# Antibody variants against 2-hydroxymuconate tautomerase

The target, 2-hydroxymuconate tautomerase from Pseudomonadota: MPGITLKISGEPNAELVRRVVPAITALTCEVLEKRPDQTVVVLDFVPHAHWFIHGRSLVEHGLNAFRLEVTVTDETNTKTQKARFHREAYGLLAELIGDLHAHSNVHVIDCRAGAYGYGGVTQEYRYQRG

The starting antibody Fv, numbered sequentially along its heavy (H:) and light (L:) chains: VH: QVQLQESGPGLVKPSETLSLTCTVSGFSVSGQFWHWVRQAPGKGLEWLGVILTKVYAFYNTPFTSRLTISVDTSKNQFSLKLSSVTAADTAVYYCARSVNGALVHWGQGTLVTVSS VL: EIVLTQSPDFQSVTPKEKVTITCRASQSVNKNVHWYQQKPDQSPKLLIKHASKLESGIPSRFSGSGSGTDFTLTINSLEAEDAATYYCQQTNLFPSTFGQGTKLEIK

Predicted structure:
């Protein structure tokens, strides 16, 4: 179960959501070899006036930004897959959002299988039964 | 040095499928954003769509039912298929690569004529 | 759908003059506007990206400005080789769209 949390600067934008959610889901599944039916995306918009880089708001910078976090089960992805995901996710969101501040960031978070899961059971439990 | 080259039939009959391939050299097709743009004779540029991942593409509204863009990583190519063509689909077709939205690299273009 | 309207459609200009071409968007596109030059029987060539950033290898006589809905391409001291059609493109929102083009001819 990859969990995707994505924050995008600006006002809520349904057309951007329609482009971003399918694209980031597809990329995560391709690059990190995850199942689409197990991929969750939580997306939020944060006003430019509430997003600060080097003490200045995105209004002052005149730029957009994103923060992408993806949780994966530890030991299920290689350093090569993660490096590719960092590069390609940034490029994808730059393409879709446009005019990004360079501090837009991607985090691939390795979670211990016994410490996370869904549906009331850990990923360790699902792995052992499987 | 990145090079893009369109290839495919220059003549397509009405109601058939227009099929073009863009061969990419000097660069891998993976992890990049590949577009098709066309230009009818004497007209402006029309954006057709982009492939954003190996399996996900976005198409311009008039083409959503007729257009397929795909990538073949083994041949380092991406392609366009436009079904049910009419004379209105006669155009020069360009493949292009974007970086942060801007179309940085363009193919030479290939004229496709839709005629009986 | 975001409509880009360029002005003028056509302009005949004397070499060495300053030329200004405008592109107006039907809604804000921030700075996600790019400018292309297309000579007869050639592919478009990127000149300016993100409203004002000059593409590598493009002469410094080309410049761009604008944000939101109003954008300008400027050619300072026009040269004969600049005879071409110029297009703006927005990439703020899919589908991406182009302006109708501005044709420049040199007297």

All structures and outcomes here are computed predictions, unverified by experiment.

## Trial 1: H:Phe33His and H:Asn100Gln

Problem: With the starting design as the reference, what do a more polar ring in CDR-H1 and a longer amide in CDR-H3 do?

Solution: The variant is expected to be a stronger binder and becomes the reference. H:His33 keeps phenylalanine's contacts with target Gly91 and Glu95 but leaves Leu92. Where H:Asn100 only grazes target Ala94 and Glu95, glutamine rests on the first, hydrogen-bonds to the second through its own backbone, and bonds to the backbone of target Asp99 and Leu100. L:Asn32 also gains a bond to the backbone of target Ile97. Neither edit can be credited alone.

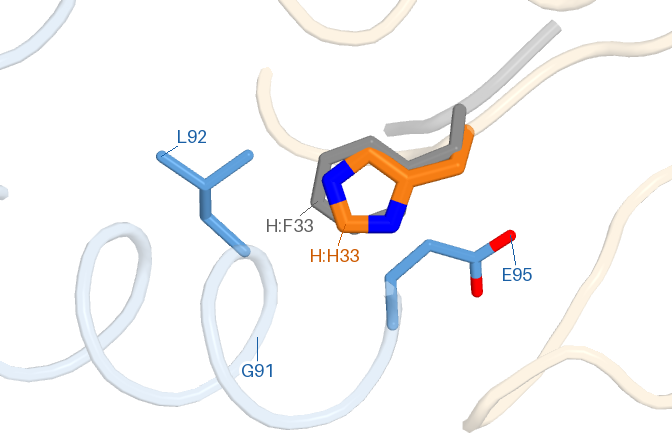
H:Phe33His, with the old side chain gray, the new one orange, and target Gly91, Leu92 and Glu95 blue. In every panel, a dashed line is a polar contact in that particular model; some don't hold up in repeat predictions, and the text doesn't count them.

## Trial 2: H:Gln100Tyr

Problem: How does an aromatic ring fare at this CDR-H3 position?

Solution: It is predicted to be very harmful. Glutamine fits against target Ala94, Glu95, Asp99 and Leu100, whereas the tyrosine variant cannot be placed reliably. The rigid ring may be too bulky here.

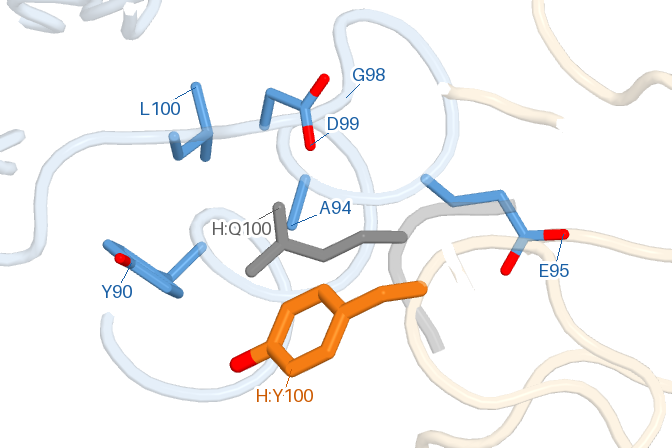
H:Gln100Tyr near target Ala94, Glu95, Asp99 and Leu100.

## Trial 3: H:Gly31Tyr and H:Gln100Asn

Problem: What if CDR-H1 gains a tyrosine while H:100 returns to asparagine?

Solution: The pair is far inferior by the score. In the reference, H:Gly31 just brushes target Glu88 and H:Gln100 bonds to the target backbone; the variant's contacts are uncertain. Since the starting design accommodates asparagine, replacing the tiny, flexible glycine is the likelier cause, though this is not isolated.

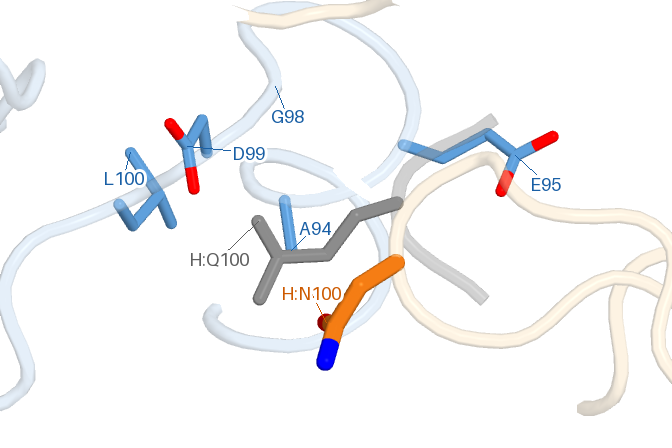
H:Gln100Asn beside target Ala94, Glu95, Asp99 and Leu100.

## Trial 4: H:Thr53Lys

Problem: Does a long, positive side chain suit this spot in CDR-H2?

Solution: The variant is expected to be a much weaker binder. Threonine lightly touches target Ala23, Ala26, Leu27 and Glu30, and lysine leaves no dependable binding mode. Despite the nearby glutamate, this largely nonpolar helix face probably lacks room for it.

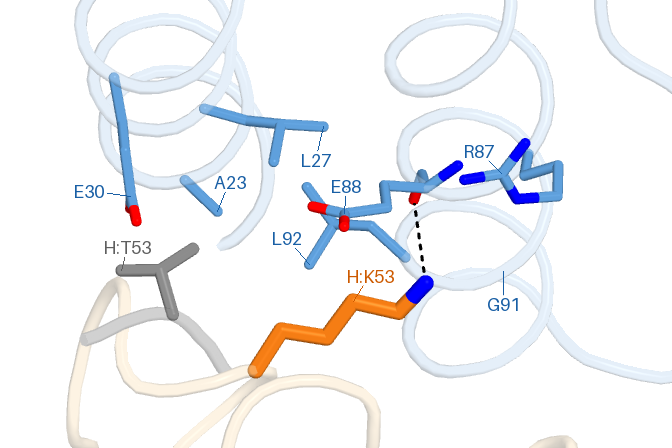
H:Thr53Lys among target Ala23, Leu27, Glu30 and Leu92.

## Trial 5: L:Lys53Tyr

Problem: What comes of trading a charge for a ring in CDR-L2?

Solution: The trade is predicted to be harmful. Lysine forms a salt bridge with target Asp99, while tyrosine only skims that residue and target Leu63. Such light contact apparently cannot replace the charge pair.

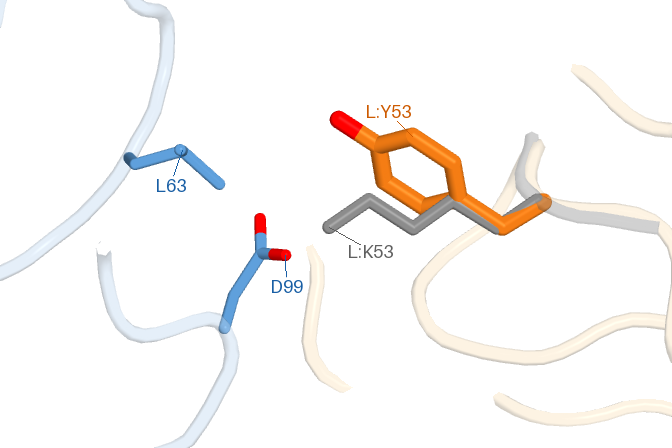
L:Lys53Tyr with target Leu63 and Asp99.

## Trial 6: H:Phe33His's position as H:His33Thr, with L:Lys53Asn

Problem: How do smaller polar residues perform in CDR-H1 and CDR-L2?

Solution: By the score, they are far inferior, and the complex becomes uncertain. The edits remove both the ring lying against target Gly91 and Glu95 and the charge paired with target Asp99. Either loss could matter.

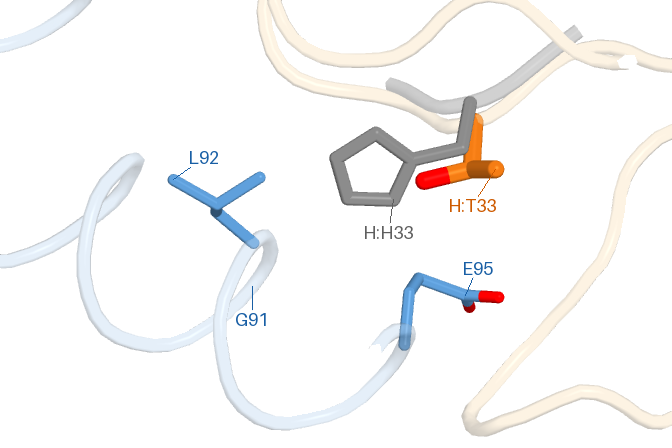
H:His33Thr beside target Gly91, Leu92 and Glu95.

## Trial 7: H:Gln100Thr

Problem: What does a short, branched polar residue do at H:100?

Solution: This design is expected to be a weaker binder. Threonine keeps the contact with target Ala94 and the backbone bond to Glu95, and H:His33 now reaches target Leu92. The bonds to target Asp99 and Leu100 disappear, however. That loss, or branching close to the loop's backbone, may be responsible.

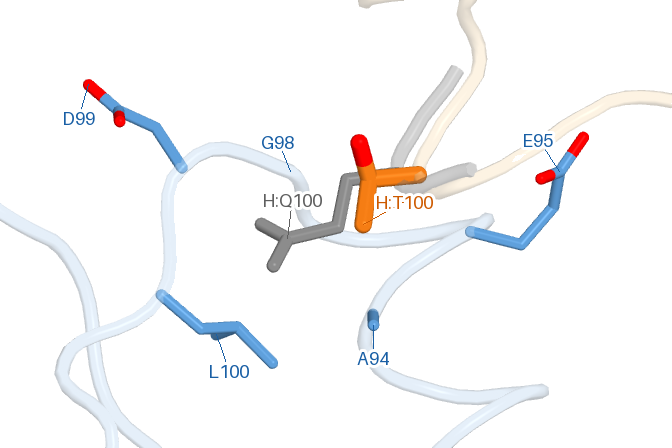
H:Gln100Thr with target Ala94, Glu95, Asp99 and Leu100.

## Trial 8: H:Gln100Tyr and H:Gly101Tyr

Problem: What happens with adjacent tyrosines in CDR-H3?

Solution: They are predicted to be very harmful, and no trustworthy complex emerges. Both replaced residues hydrogen-bond to target Glu95 through their backbones, a close approach that large rings probably obstruct. H:Gln100Tyr fares very poorly alone, so the second tyrosine's share is unknown.

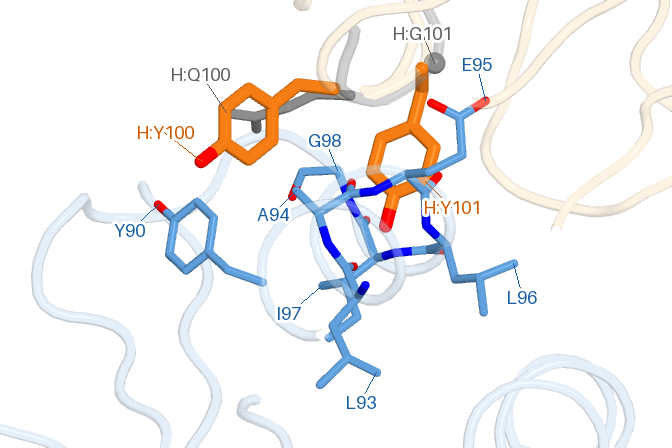
H:Gln100Tyr and H:Gly101Tyr laid onto the earlier design's pose, near target Ala94, Glu95 and Leu96.

## Trial 9: H:Tyr56Ile and L:Phe94His

Problem: What follows from an aliphatic residue in CDR-H2 and a polar ring in CDR-L3?

Solution: The pair is predicted to be harmless but brings no clear gain, so the reference stays. H:Ile56 keeps tyrosine's contacts with target Pro22 and Ala23 and adds Ala26. L:His94 holds target Arg19 but loses Leu96. The changes may offset each other.

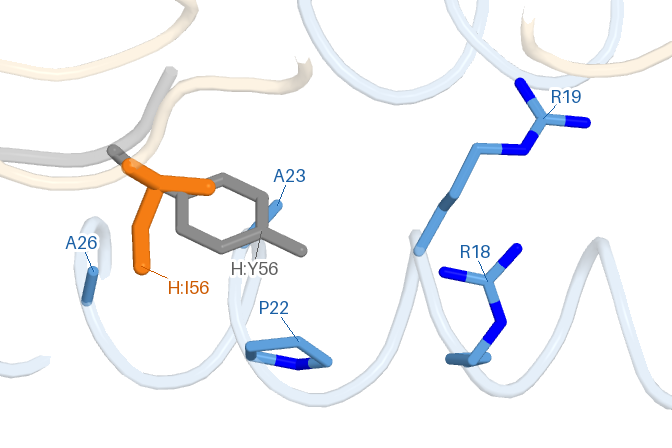
H:Tyr56Ile near target Pro22, Ala23 and Ala26.

## Trial 10: L:Phe94Tyr

Problem: Does adding a hydroxyl to this CDR-L3 ring matter?

Solution: The edit is predicted to be helpful and joins the reference. Both rings lie against target Arg19 and Leu96, so the contacts do not explain the gain. Tyrosine may better suit a spot that is part charged and part hydrophobic.

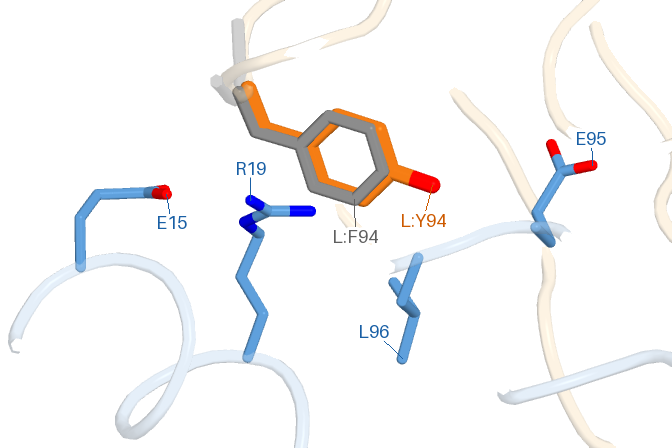
L:Phe94Tyr with target Glu15, Arg19, Glu95 and Leu96.

## Trial 11: H:Leu52Ile

Problem: What if a CDR-H2 leucine is swapped for its isomer?

Solution: The result is far inferior by the score. Both residues touch target Leu92, but nearby H:Lys54 loses its contact with target Glu30. Isoleucine's earlier branch might shift the loop, though the contacts explain little of so large a drop.

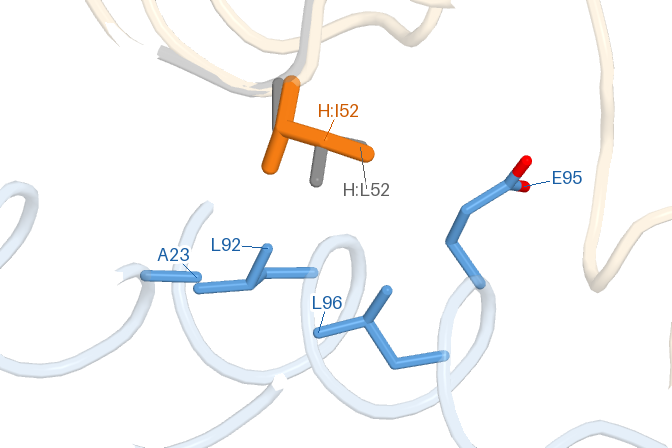
H:Leu52Ile among target Ala23, Leu92, Glu95 and Leu96.

## Trial 12: H:His35Arg and H:Ser98Ala

Problem: How does arginine in CDR-H1 combine with alanine in CDR-H3?

Solution: The combination is expected to be a much weaker binder. Histidine and serine each hydrogen-bond to target Glu95, and without them the antibody's placement is unreliable. Alanine lacks the hydroxyl, and arginine may be too long despite its complementary charge.

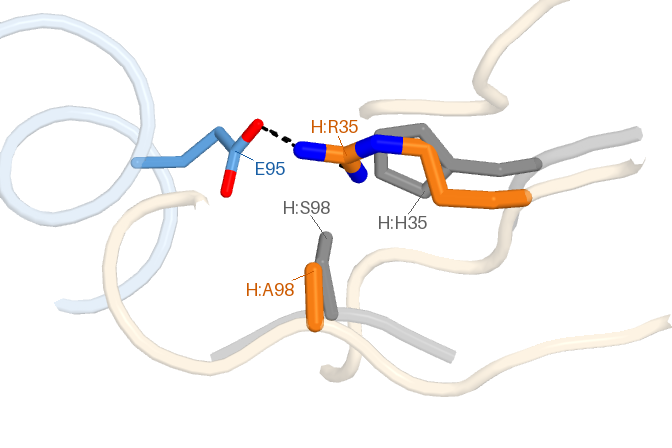
H:His35Arg and H:Ser98Ala with target Glu95.

## Trial 13: L:Leu93Ala

Problem: What is the effect of trimming a CDR-L3 leucine to a methyl group?

Solution: The trimmed design is superior by the score and becomes the reference. Alanine still touches target Glu15, and the backbone of neighboring L:Tyr94 gains a hydrogen bond to that glutamate. Less hydrophobic bulk plausibly lets the carboxylate approach the loop.

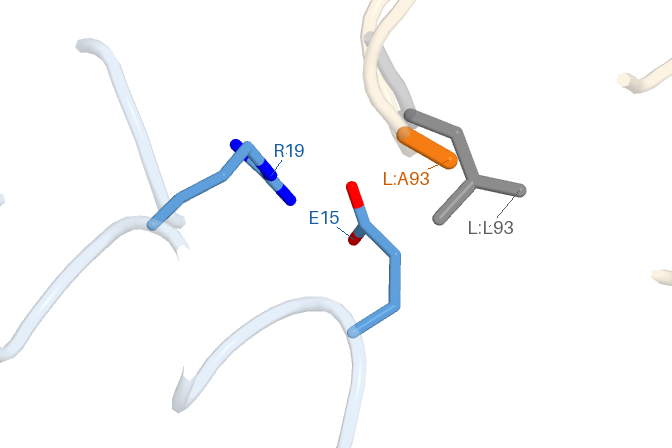
L:Leu93Ala beside target Glu15 and Arg19.

## Trial 14: H:Gln100Val and L:Tyr94Trp

Problem: How do more hydrophobic residues fare in CDR-H3 and CDR-L3?

Solution: Together they are predicted to be very harmful. L:Trp94 preserves tyrosine's contacts, while H:Val100 keeps target Ala94 and Glu95 but drops the bonds to Asp99 and Leu100. H:His33 exchanges target Gly91 for Leu92, and H:His35 and L:Asn32 lose their bonds to target Glu95 and Ile97, respectively. Either edit could be disturbing this polar network.

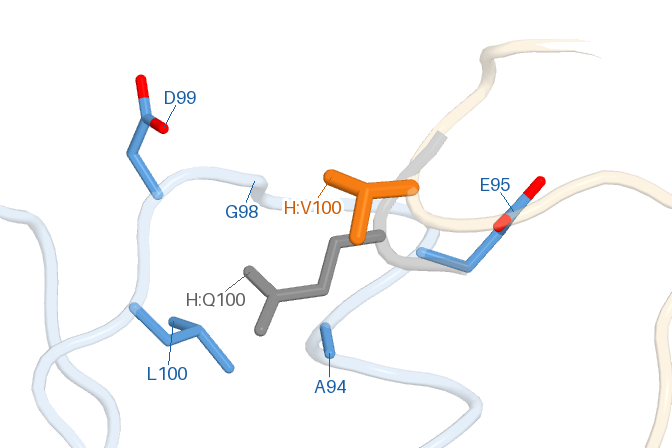
H:Gln100Val near target Ala94, Glu95, Asp99 and Leu100.

## Trial 15: H:Tyr56Val and H:Gln100Asn

Problem: What if valine in CDR-H2 accompanies the shorter amide at H:100?

Solution: This variant is expected to be a stronger binder and becomes the reference. H:Val56 keeps target Ala23 but leaves Pro22, and H:Asn100 retains only its backbone bond to target Glu95. H:His33 and L:Ala93 lose target Gly91 and Glu15, respectively. In return, H:Leu52 reaches target Leu96, H:Thr53 meets target Ala26, and H:Lys54 forms a salt bridge with target Glu30. CDR-H2 may be settling closer, but the edits are not tested separately.

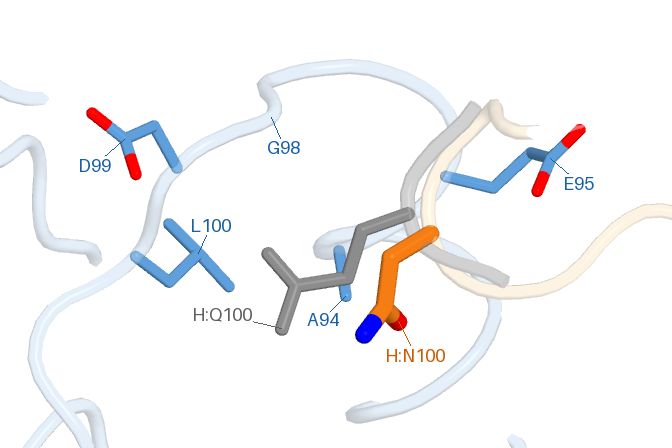
H:Gln100Asn with target Ala94, Glu95, Gly98, Asp99 and Leu100.

## What this target wants

The best design comes from trial 15 and is far superior to the start by the score. It carries H:Phe33His, H:Tyr56Val, L:Leu93Ala and L:Phe94Tyr, with asparagine back at H:100.

Its sequence: VH: QVQLQESGPGLVKPSETLSLTCTVSGFSVSGQHWHWVRQAPGKGLEWLGVILTKVVAFYNTPFTSRLTISVDTSKNQFSLKLSSVTAADTAVYYCARSVNGALVHWGQGTLVTVSS VL: EIVLTQSPDFQSVTPKEKVTITCRASQSVNKNVHWYQQKPDQSPKLLIKHASKLESGIPSRFSGSGSGTDFTLTINSLEAEDAATYYCQQTNAYPSTFGQGTKLEIK

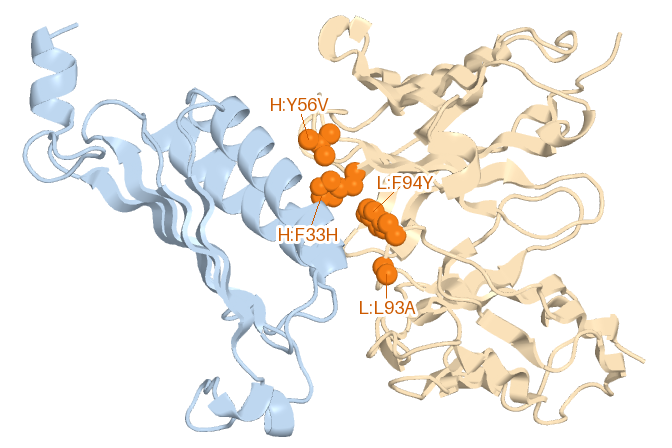
The whole final complex, with the target pale blue, the binder pale orange, and side chains that differ from the start as orange spheres.

The predictions favor surrounding target Glu95 with hydrogen bonds from H:His35, H:Ser98 and the backbones of H:100 and H:Gly101, with the H:His33 ring alongside. An amide suits H:100, although glutamine's extra bonds appear dispensable. Lysines at H:54 and L:53 pair with target Glu30 and Asp99, while L:Asn32 bonds to the backbone of target Ile97.

Against the target's helices, the predictions favor leucine at H:52 and compact residues at H:53 and H:56. Around target Glu15 and Arg19, they favor a small L:93 and tyrosine at L:94, supported by H:Phe58 and the backbone of L:Asn92.

They argue against tyrosine or threonine at H:100, isoleucine at H:52, lysine at H:53 and removing the charge at L:53. Bulk at H:31 or H:101 and changes to H:His35 or H:Ser98 also look risky, though that evidence comes only from paired edits.